# Tuning a nanobody against a DUF4258 domain-containing protein

The target, a DUF4258 domain-containing protein: MHFTGVKVFSATKAKEREELGDHVTRWLRSNADLEVVDRVVRQSSDNEFHCLTIVLFYRERGAA

The starting nanobody, numbered sequentially rather than by an antibody scheme: ELQLVESGGGLVQAGGSLTVSCAASGRTFNLIFMGWSRQAPGKERELVAGILIGGLTFYADSVKGRFTISRDNAKNTLYLQMNSLKPEDTAMYYCAAQYKGPGVEIDVDSLSYWGQGTQVTVSG

The two are predicted to dock like this:
Amino acid sequence: MHFTGVKVFSATKAKEREELGDHVTRWLRSNADLEVVDRVVRQSSDNEFHCLTIVLFYRERGAA
Amino acid sequence: ELQLVESGGGLVQAGGSLTVSCAASGRTFNLIFMGWSRQAPGKERELVAGILIGGLTFYADSVKGRFTISRDNAKNTLYLQMNSLKPEDTAMYYCAAQYKGPGVEIDVDSLSYWGQGTQVTVSG
Repeated sequence: MHFTGVKVFSATKAKEREELGDHVTRWLRSNADLEVVDRVVRQSSDNEFHCLTIVLFYRERGAA
Repeated sequence: ELQLVESGGGLVQAGGSLTVSCAASGRTFNLIFMGWSRQAPGKERELVAGILIGGLTFYADSVKGRFTISRDNAKNTLYLQMNSLKPEDTAMYYCAAQYKGPGVEIDVDSLSYWGQGTQVTVSG
């Protein structure tokens, strides 16, 4: 799987985490000329908060 | 301001190994990304490997299994261990970084901080 770029979304508040999918969807709609070739979801925590990170690996859909 | 200085490049025979380093100075916290890109003669720059906030690492398919990225936070130094090198790996290797933001693109056109590059040449 070949990629040219990575888009990173992160959220630390519960409300931000609930809304994160909408942010991903809006980004995909605004970037229809990009193909997502892989994705990674990671959770990380400190003493007080839970951080959710969504990483999209993308490439341009066609030759220039 | 963040500054990135690469070192460790050189000439190596195919099948060999080499480690390149990137020393970071200045404002080294709140980075969402540190990583490596490369550019071979006549080719476009490409992402090779990266470390994201939270410790997630990723690799281009062309180097997966052969290259290992790591970071020493105490020294603010990023490393790329390159094993089983091929002539196709010949390129200028650039350290790159990006600060955290509300939605961050990590590609060669969007990254804000770059080093000067270190040349890796693989013969044979």

All structures and effects on binding described here were computed, not measured.

## Round 1: Y59G

Tyr59, in the nanobody's CDR2, only grazed target Phe3. With glycine in its place, the design ranked about level with the starting sequence, which remained the incumbent. Gly59 made the same glancing contact, suggesting that the aromatic ring added little to the interface.

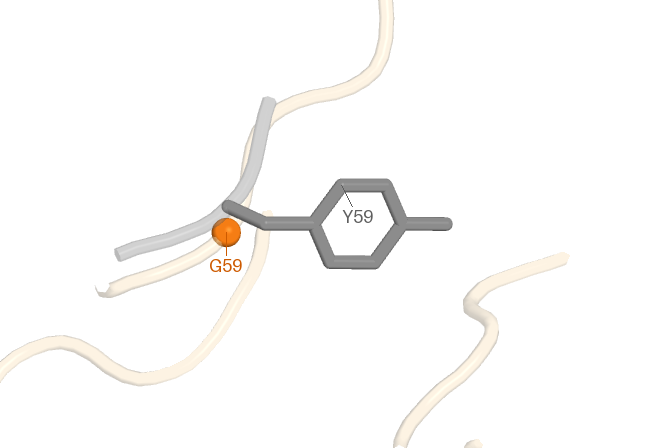
Y59G, with no target residue near enough to draw; close-ups show old side chains in gray, new ones in orange and target residues in blue. These views use one predicted model apiece and draw its polar contacts as dashes; some don't hold up in repeat predictions, and the text doesn't count them.

## Round 2: I106P

Ile106 in CDR3 rested against target Val6, and their backbones were hydrogen-bonded. The proline variant underperformed in silico and was dropped. It could not be placed reliably on the target. Proline lacks an amide hydrogen and restricts the backbone, so it probably disrupted the pairing with this target strand.

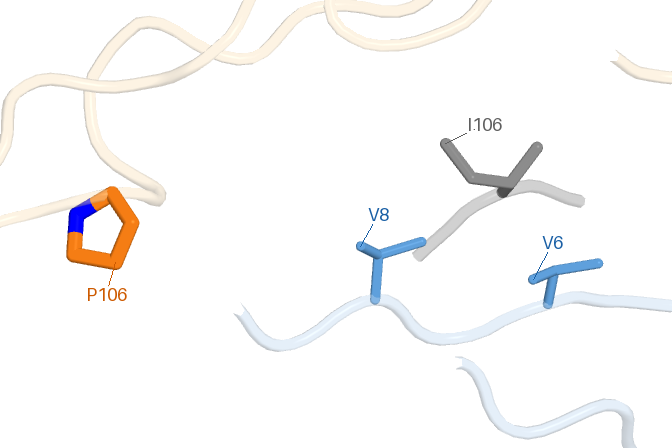
I106P laid onto the incumbent's pose, beside target Val6 and Val8.

## Round 3: L56E/E105D

Leu56 in CDR2 lay against target Val40 and Arg42, while Glu105 in CDR3 touched target Lys7 and hydrogen-bonded to Trp27. The double mutant ranked worse than the incumbent. Its binding mode was uncertain, so the cost could have come from charging a nonpolar contact, shortening the acid, or both.

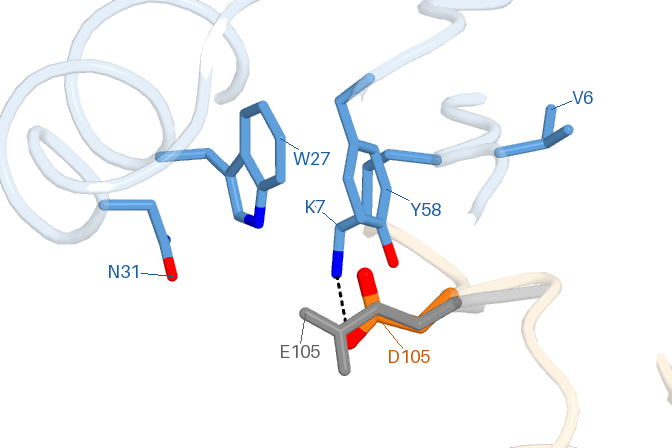
The E105D mutation, with target Val6, Lys7, Trp27, Asn31 and Tyr58.

## Round 4: L52F/F58I

In CDR2, Leu52 contacted target Val8 and Val55, and Phe58 sat against target Phe3, Val6 and Phe57. Mutating both gave a worse-ranked design with no dependable pose. Both side chains stayed hydrophobic, which suggests that shape also matters on this patch, though neither mutation was tested alone.

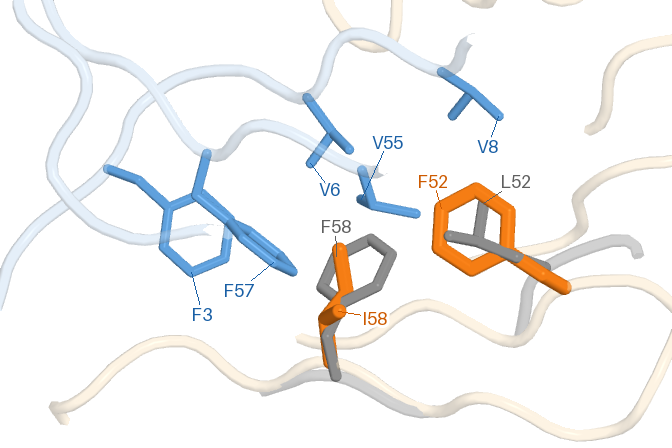
L52F/F58I overlaid on the incumbent's pose, among target Phe3, Val6, Val8, Val55 and Phe57.

## Round 5: V104I/D107E

The backbone of Val104 in CDR3 paired with that of target Val8, and the nanobody's Asp107 hydrogen-bonded to target Tyr58. In silico, the variant underperformed, and no convincing complex emerged. Each mutation added just one carbon, so space may have been tight at one of these sites.

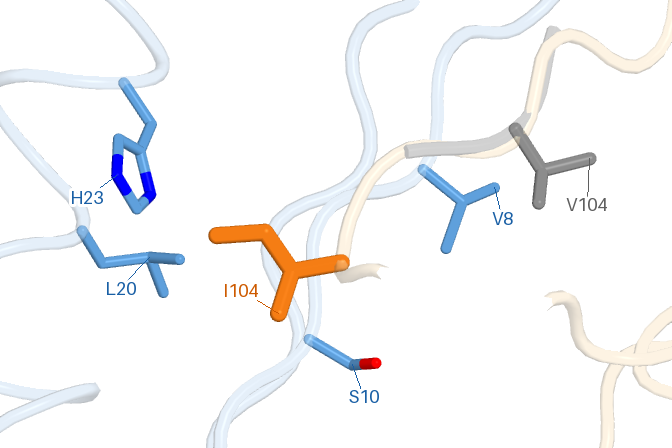
V104I superimposed on the incumbent's pose, near target Val8, Ser10, Leu20 and His23.

## Round 6: G103E

Gly103 in CDR3 only brushed target Lys7 and Val8. The glutamate variant outperformed the starting design in silico and became the incumbent. Glu103 formed a salt bridge with target Lys7 and leaned on Phe9. The gain probably came from giving the lysine an oppositely charged partner while adding contact with the aromatic residue, neither of which glycine had offered.

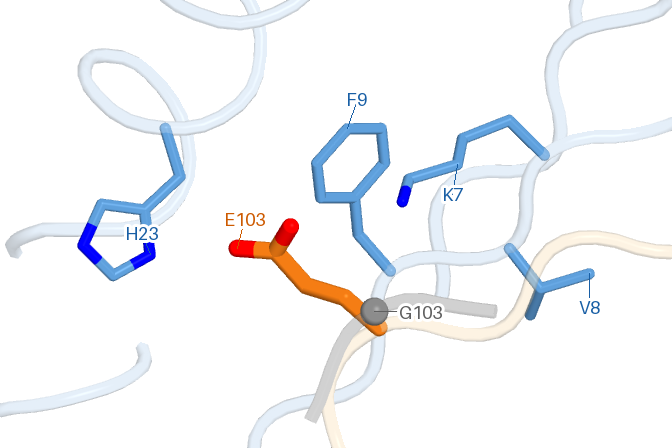
G103E, with target Lys7, Val8, Phe9 and His23.

## Round 7: I106D/D107F

In CDR3, Ile106 held target Val6 through packing and backbone pairing, and Asp107 was hydrogen-bonded to target Tyr58. This pair of mutations ranked far worse, leaving no trustworthy pose. A charge beside the target's valine is a plausible cause, but the bulky phenylalanine could also have contributed.

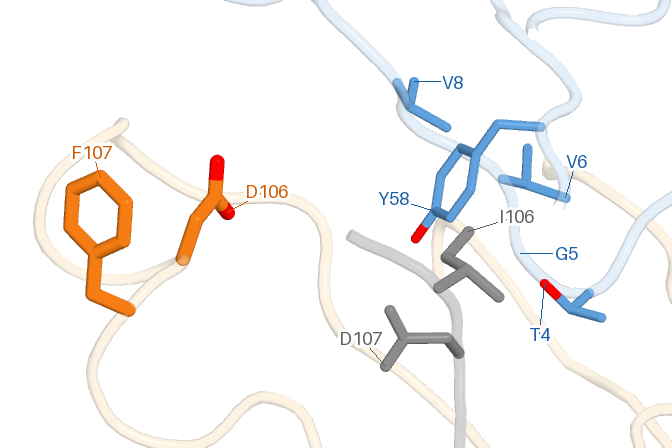
I106D/D107F laid onto the incumbent's pose, with target Thr4, Gly5, Val6, Val8 and Tyr58.

## Round 8: K100A/E103G

Lys100 in CDR3 had no lasting contact with the target, whereas Glu103 engaged target Lys7 and Phe9. The variant underperformed by a wide margin in silico, and its placement was unresolved. Giving up the salt bridge likely explained part of the drop. Any role of Lys100 was not evident from the contacts.

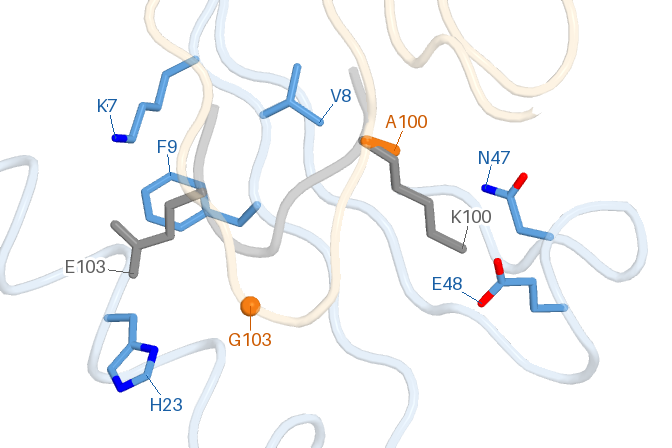
K100A/E103G overlaid on the incumbent's pose, with target Lys7, Phe9, Asn47 and Glu48 among the residues drawn.

## Round 9: G54Q/D107A

Gly54 in CDR2 hydrogen-bonded through its backbone to target Arg42, and Asp107 in CDR3 bonded to target Tyr58. Together the mutations ranked better, and both were carried forward.

Gln54 lay against target Ser44 and hydrogen-bonded to it, while Ala107 scarcely reached target Thr4, Gly5 and Tyr58. The nanobody's Glu105 stopped packing against target Lys7 and took up Tyr58, with both packing and a hydrogen bond. The new CDR2 contact, the CDR3 rearrangement or both may have produced the gain.

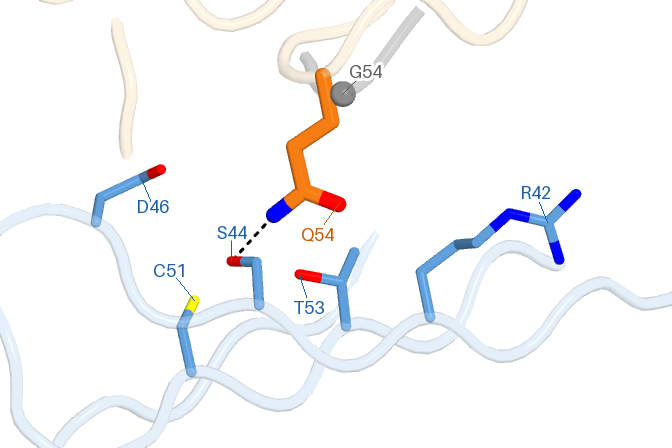
G54Q, with target Arg42, Ser44, Asp46, Cys51 and Thr53.

## Round 10: E105D

In the incumbent, Glu105 of CDR3 formed a salt bridge with target Lys7 and both touched and hydrogen-bonded to Tyr58. The aspartate variant outperformed it in silico and took its place.

Asp105 kept the hydrogen bond to target Tyr58 and rested against Lys7 without the salt bridge. These contacts do not readily explain the gain, although a shorter acid has less flexibility to lose on binding. The same mutation had been part of the losing pair in round 3, so L56E or the earlier sequence background probably accounted for that result.

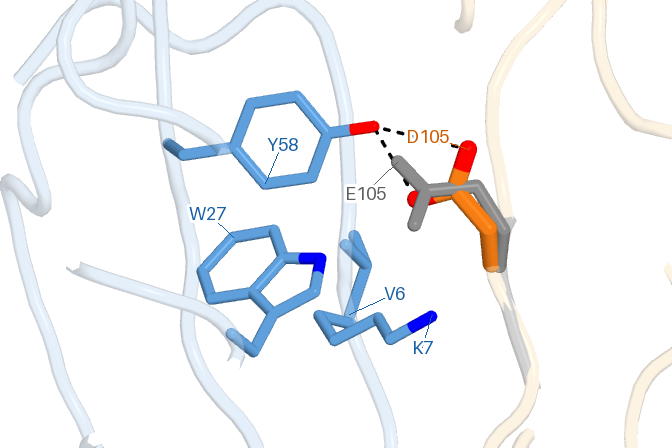
E105D, with target Val6, Lys7, Trp27 and Tyr58.

## Round 11: I106V

Ile106 in CDR3 still paired with and leaned on target Val6. Trimming it to valine made the design rank worse. Val106 preserved both kinds of contact, and the nanobody's Asp105 gained packing against target Tyr58. Nothing obvious was lost, but the smaller side chain may have filled the space less completely.

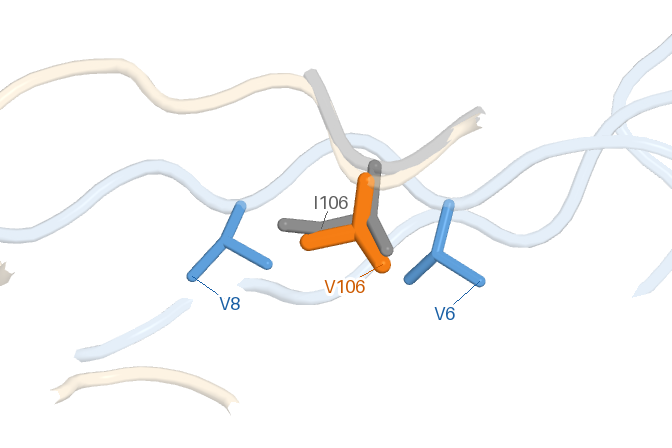
I106V beside target Val6 and Val8.

## Round 12: P102I/D105L

In CDR3, Pro102 shared a backbone hydrogen bond with target Ser10, while Asp105 touched target Lys7 and bonded to Tyr58. The result ranked far worse than the incumbent.

Ile102 kept the backbone bond, and both it and neighboring Glu103 gained contact with target His23. Leu105 lay against target Lys7 and Tyr58, but the hydrogen bond to the tyrosine was gone. That loss may have outweighed the added packing, as might the loss of proline's rigidity.

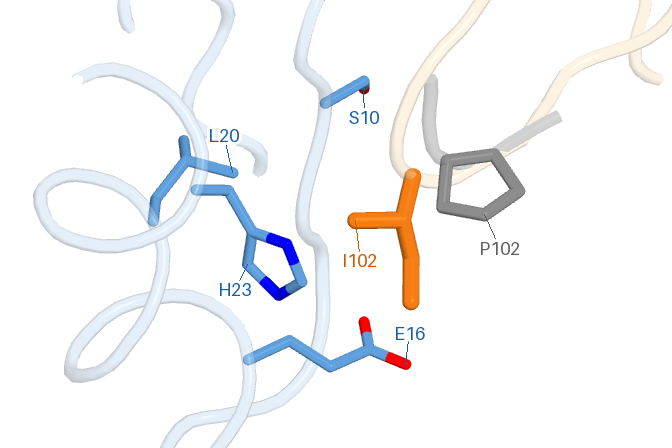
P102I, with target Ser10, Glu16, Leu20 and His23.

## Round 13: L52D

Leu52 in CDR2 nestled against target Val8 and Val55. With aspartate there, the design underperformed severely in silico and had no well-defined pose. A carboxylate is costly to remove from water, and valine side chains offer it no polar partner, which likely explains the large penalty.

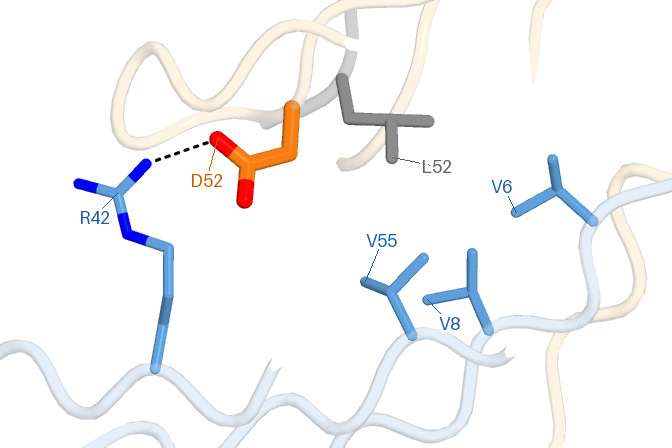
L52D, with target Val6, Val8, Arg42 and Val55.

## Round 14: I106L

Ile106, the CDR3 partner of target Val6, was exchanged for its isomer leucine. The variant ranked worse. Leu106 retained the backbone pairing and touched target Val8 as well as Val6, so lost contacts did not account for the result. Together with round 11, this suggests that the site favors isoleucine's combination of size and strand-favoring beta branching.

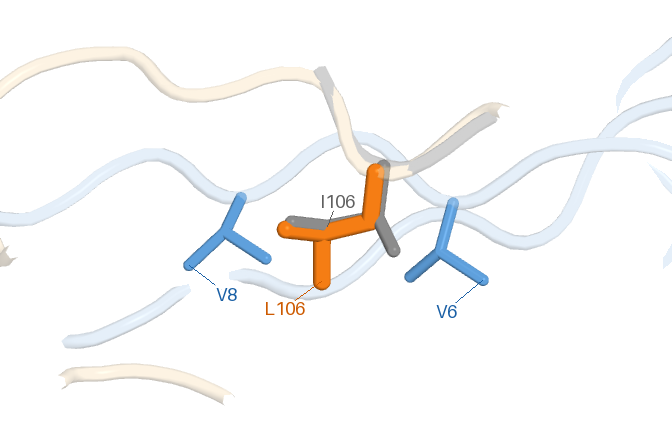
I106L beside target Val6 and Val8.

## Round 15: P102I/E103G

Pro102 in CDR3 was backbone-bonded to target Ser10, and Glu103 now lay against target Lys7 and Phe9. Replacing both led to underperformance in silico.

Ile102 made no persistent contact, and Gly103 offered only a backbone hydrogen bond to target Lys7. Elsewhere, the nanobody's Gln54 gained bonds to target Cys51 and Thr53, while its framework Asp61 lost one to target His2. A looser hold by CDR3 is a reasonable explanation, though the mutations' effects could not be separated.

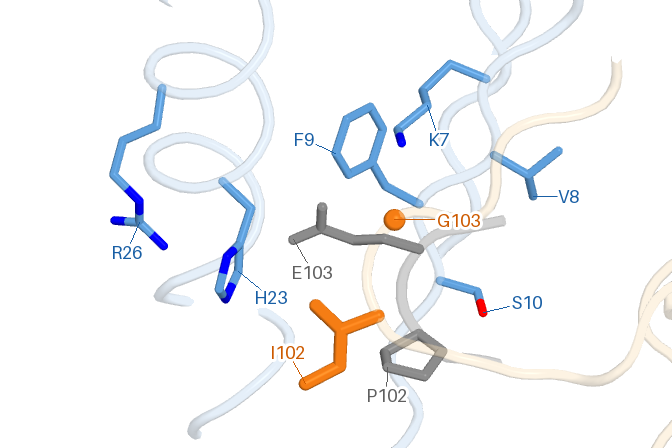
P102I/E103G, with target Lys7, Val8, Phe9, Ser10, His23 and Arg26.

## Round 16: G101L/E103D

Gly101 in CDR3 lightly touched target Ser10, and Glu103 contacted target Lys7 and Phe9. This combination ranked worse, so the incumbent stayed.

Leu101 still only skimmed target Ser10. Asp103 kept its predecessor's packing and formed a salt bridge with target Lys7, while the nanobody's Asp61 lost its bond to target His2. The local contacts leave the result unexplained, although the loop may need glycine's backbone freedom at position 101.

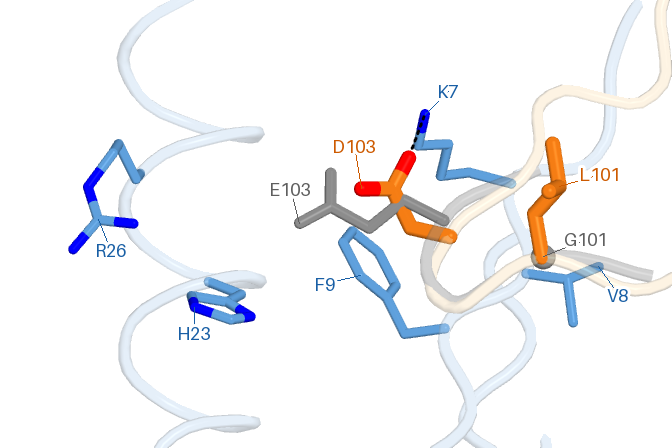
G101L/E103D, with target Lys7, Val8, Phe9, His23 and Arg26.

## Round 17: I32G/L56I

Ile32 in CDR1 touched target Val8, and Leu56 in CDR2 touched target Val40. The double mutant outperformed the incumbent in silico and replaced it.

Gly32 had no stable contact, and Ile56 settled against target Arg42. The nanobody's Gln54 gained packing against target Cys51 and a hydrogen bond to Thr53. Its Gly101 backbone bonded to target Ser10, while its Asp105 stopped packing against target Lys7. Removing bulk from CDR1 or reshaping CDR2 may have let the loops seat differently, but neither mutation can be credited alone.

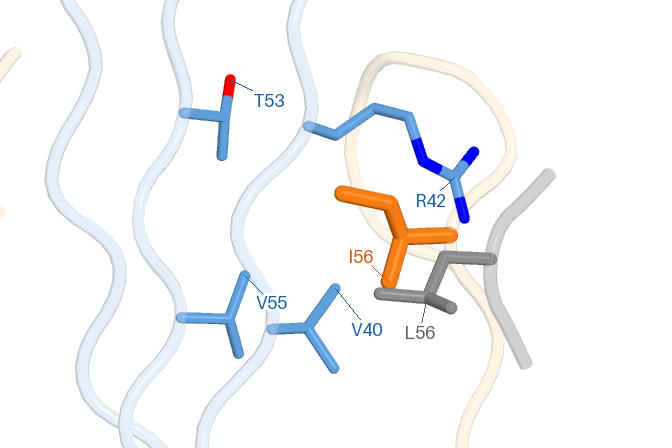
L56I, with target Val40, Arg42, Thr53 and Val55.

## The final design

The best design came from round 17. It carried I32G/G54Q/L56I/G103E/E105D/D107A, ranked far better than the start and had a confidently predicted interface.

Its sequence: ELQLVESGGGLVQAGGSLTVSCAASGRTFNLGFMGWSRQAPGKERELVAGILIQGITFYADSVKGRFTISRDNAKNTLYLQMNSLKPEDTAMYYCAAQYKGPEVDIAVDSLSYWGQGTQVTVSG

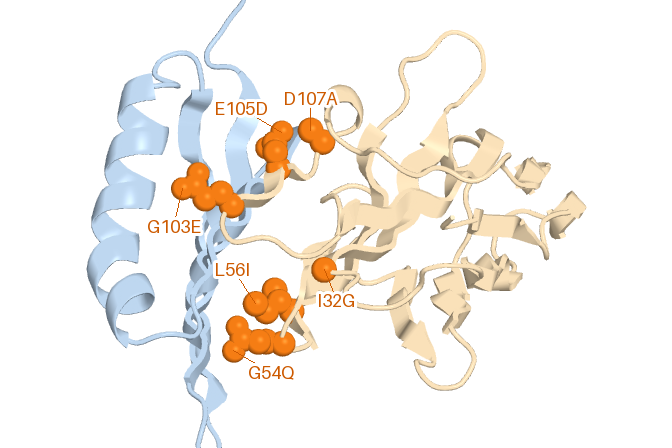
The final complex, with the target in pale blue, the nanobody in pale orange and side chains that differ from the start as orange spheres.

## What this target wants from a binder

The predictions favor a CDR3 that runs along a target strand, with the backbones of binder Pro102, Val104 and Ile106 bonded to target Ser10, Val8 and Val6, respectively. Isoleucine ranked best of the residues tried at 106. The intervening positions favor acids: Glu103, which ended up against target Phe9 and bonded to His23, and Asp105, bonded to target Tyr58.

In CDR2, the predictions favor nonpolar side chains, with Leu52 against target Val8 and Val55, and Phe58 against target Phe3, Val6 and Phe57. The best design also had polar Gln54 bonding to target Ser44, Cys51 and Thr53, Ile56 against target Arg42, and small residues at binder positions 32 and 107, though all of these arrived in paired mutations. Framework Asp61, never varied, bonded to the backbone of target Met1 and His2.

The predictions argue against aspartate at binder position 52 and against proline, valine or leucine at 106. On evidence that includes paired mutations, they also discourage removing the acids at 103 and 105 or replacing Gly101, Pro102 or Phe58.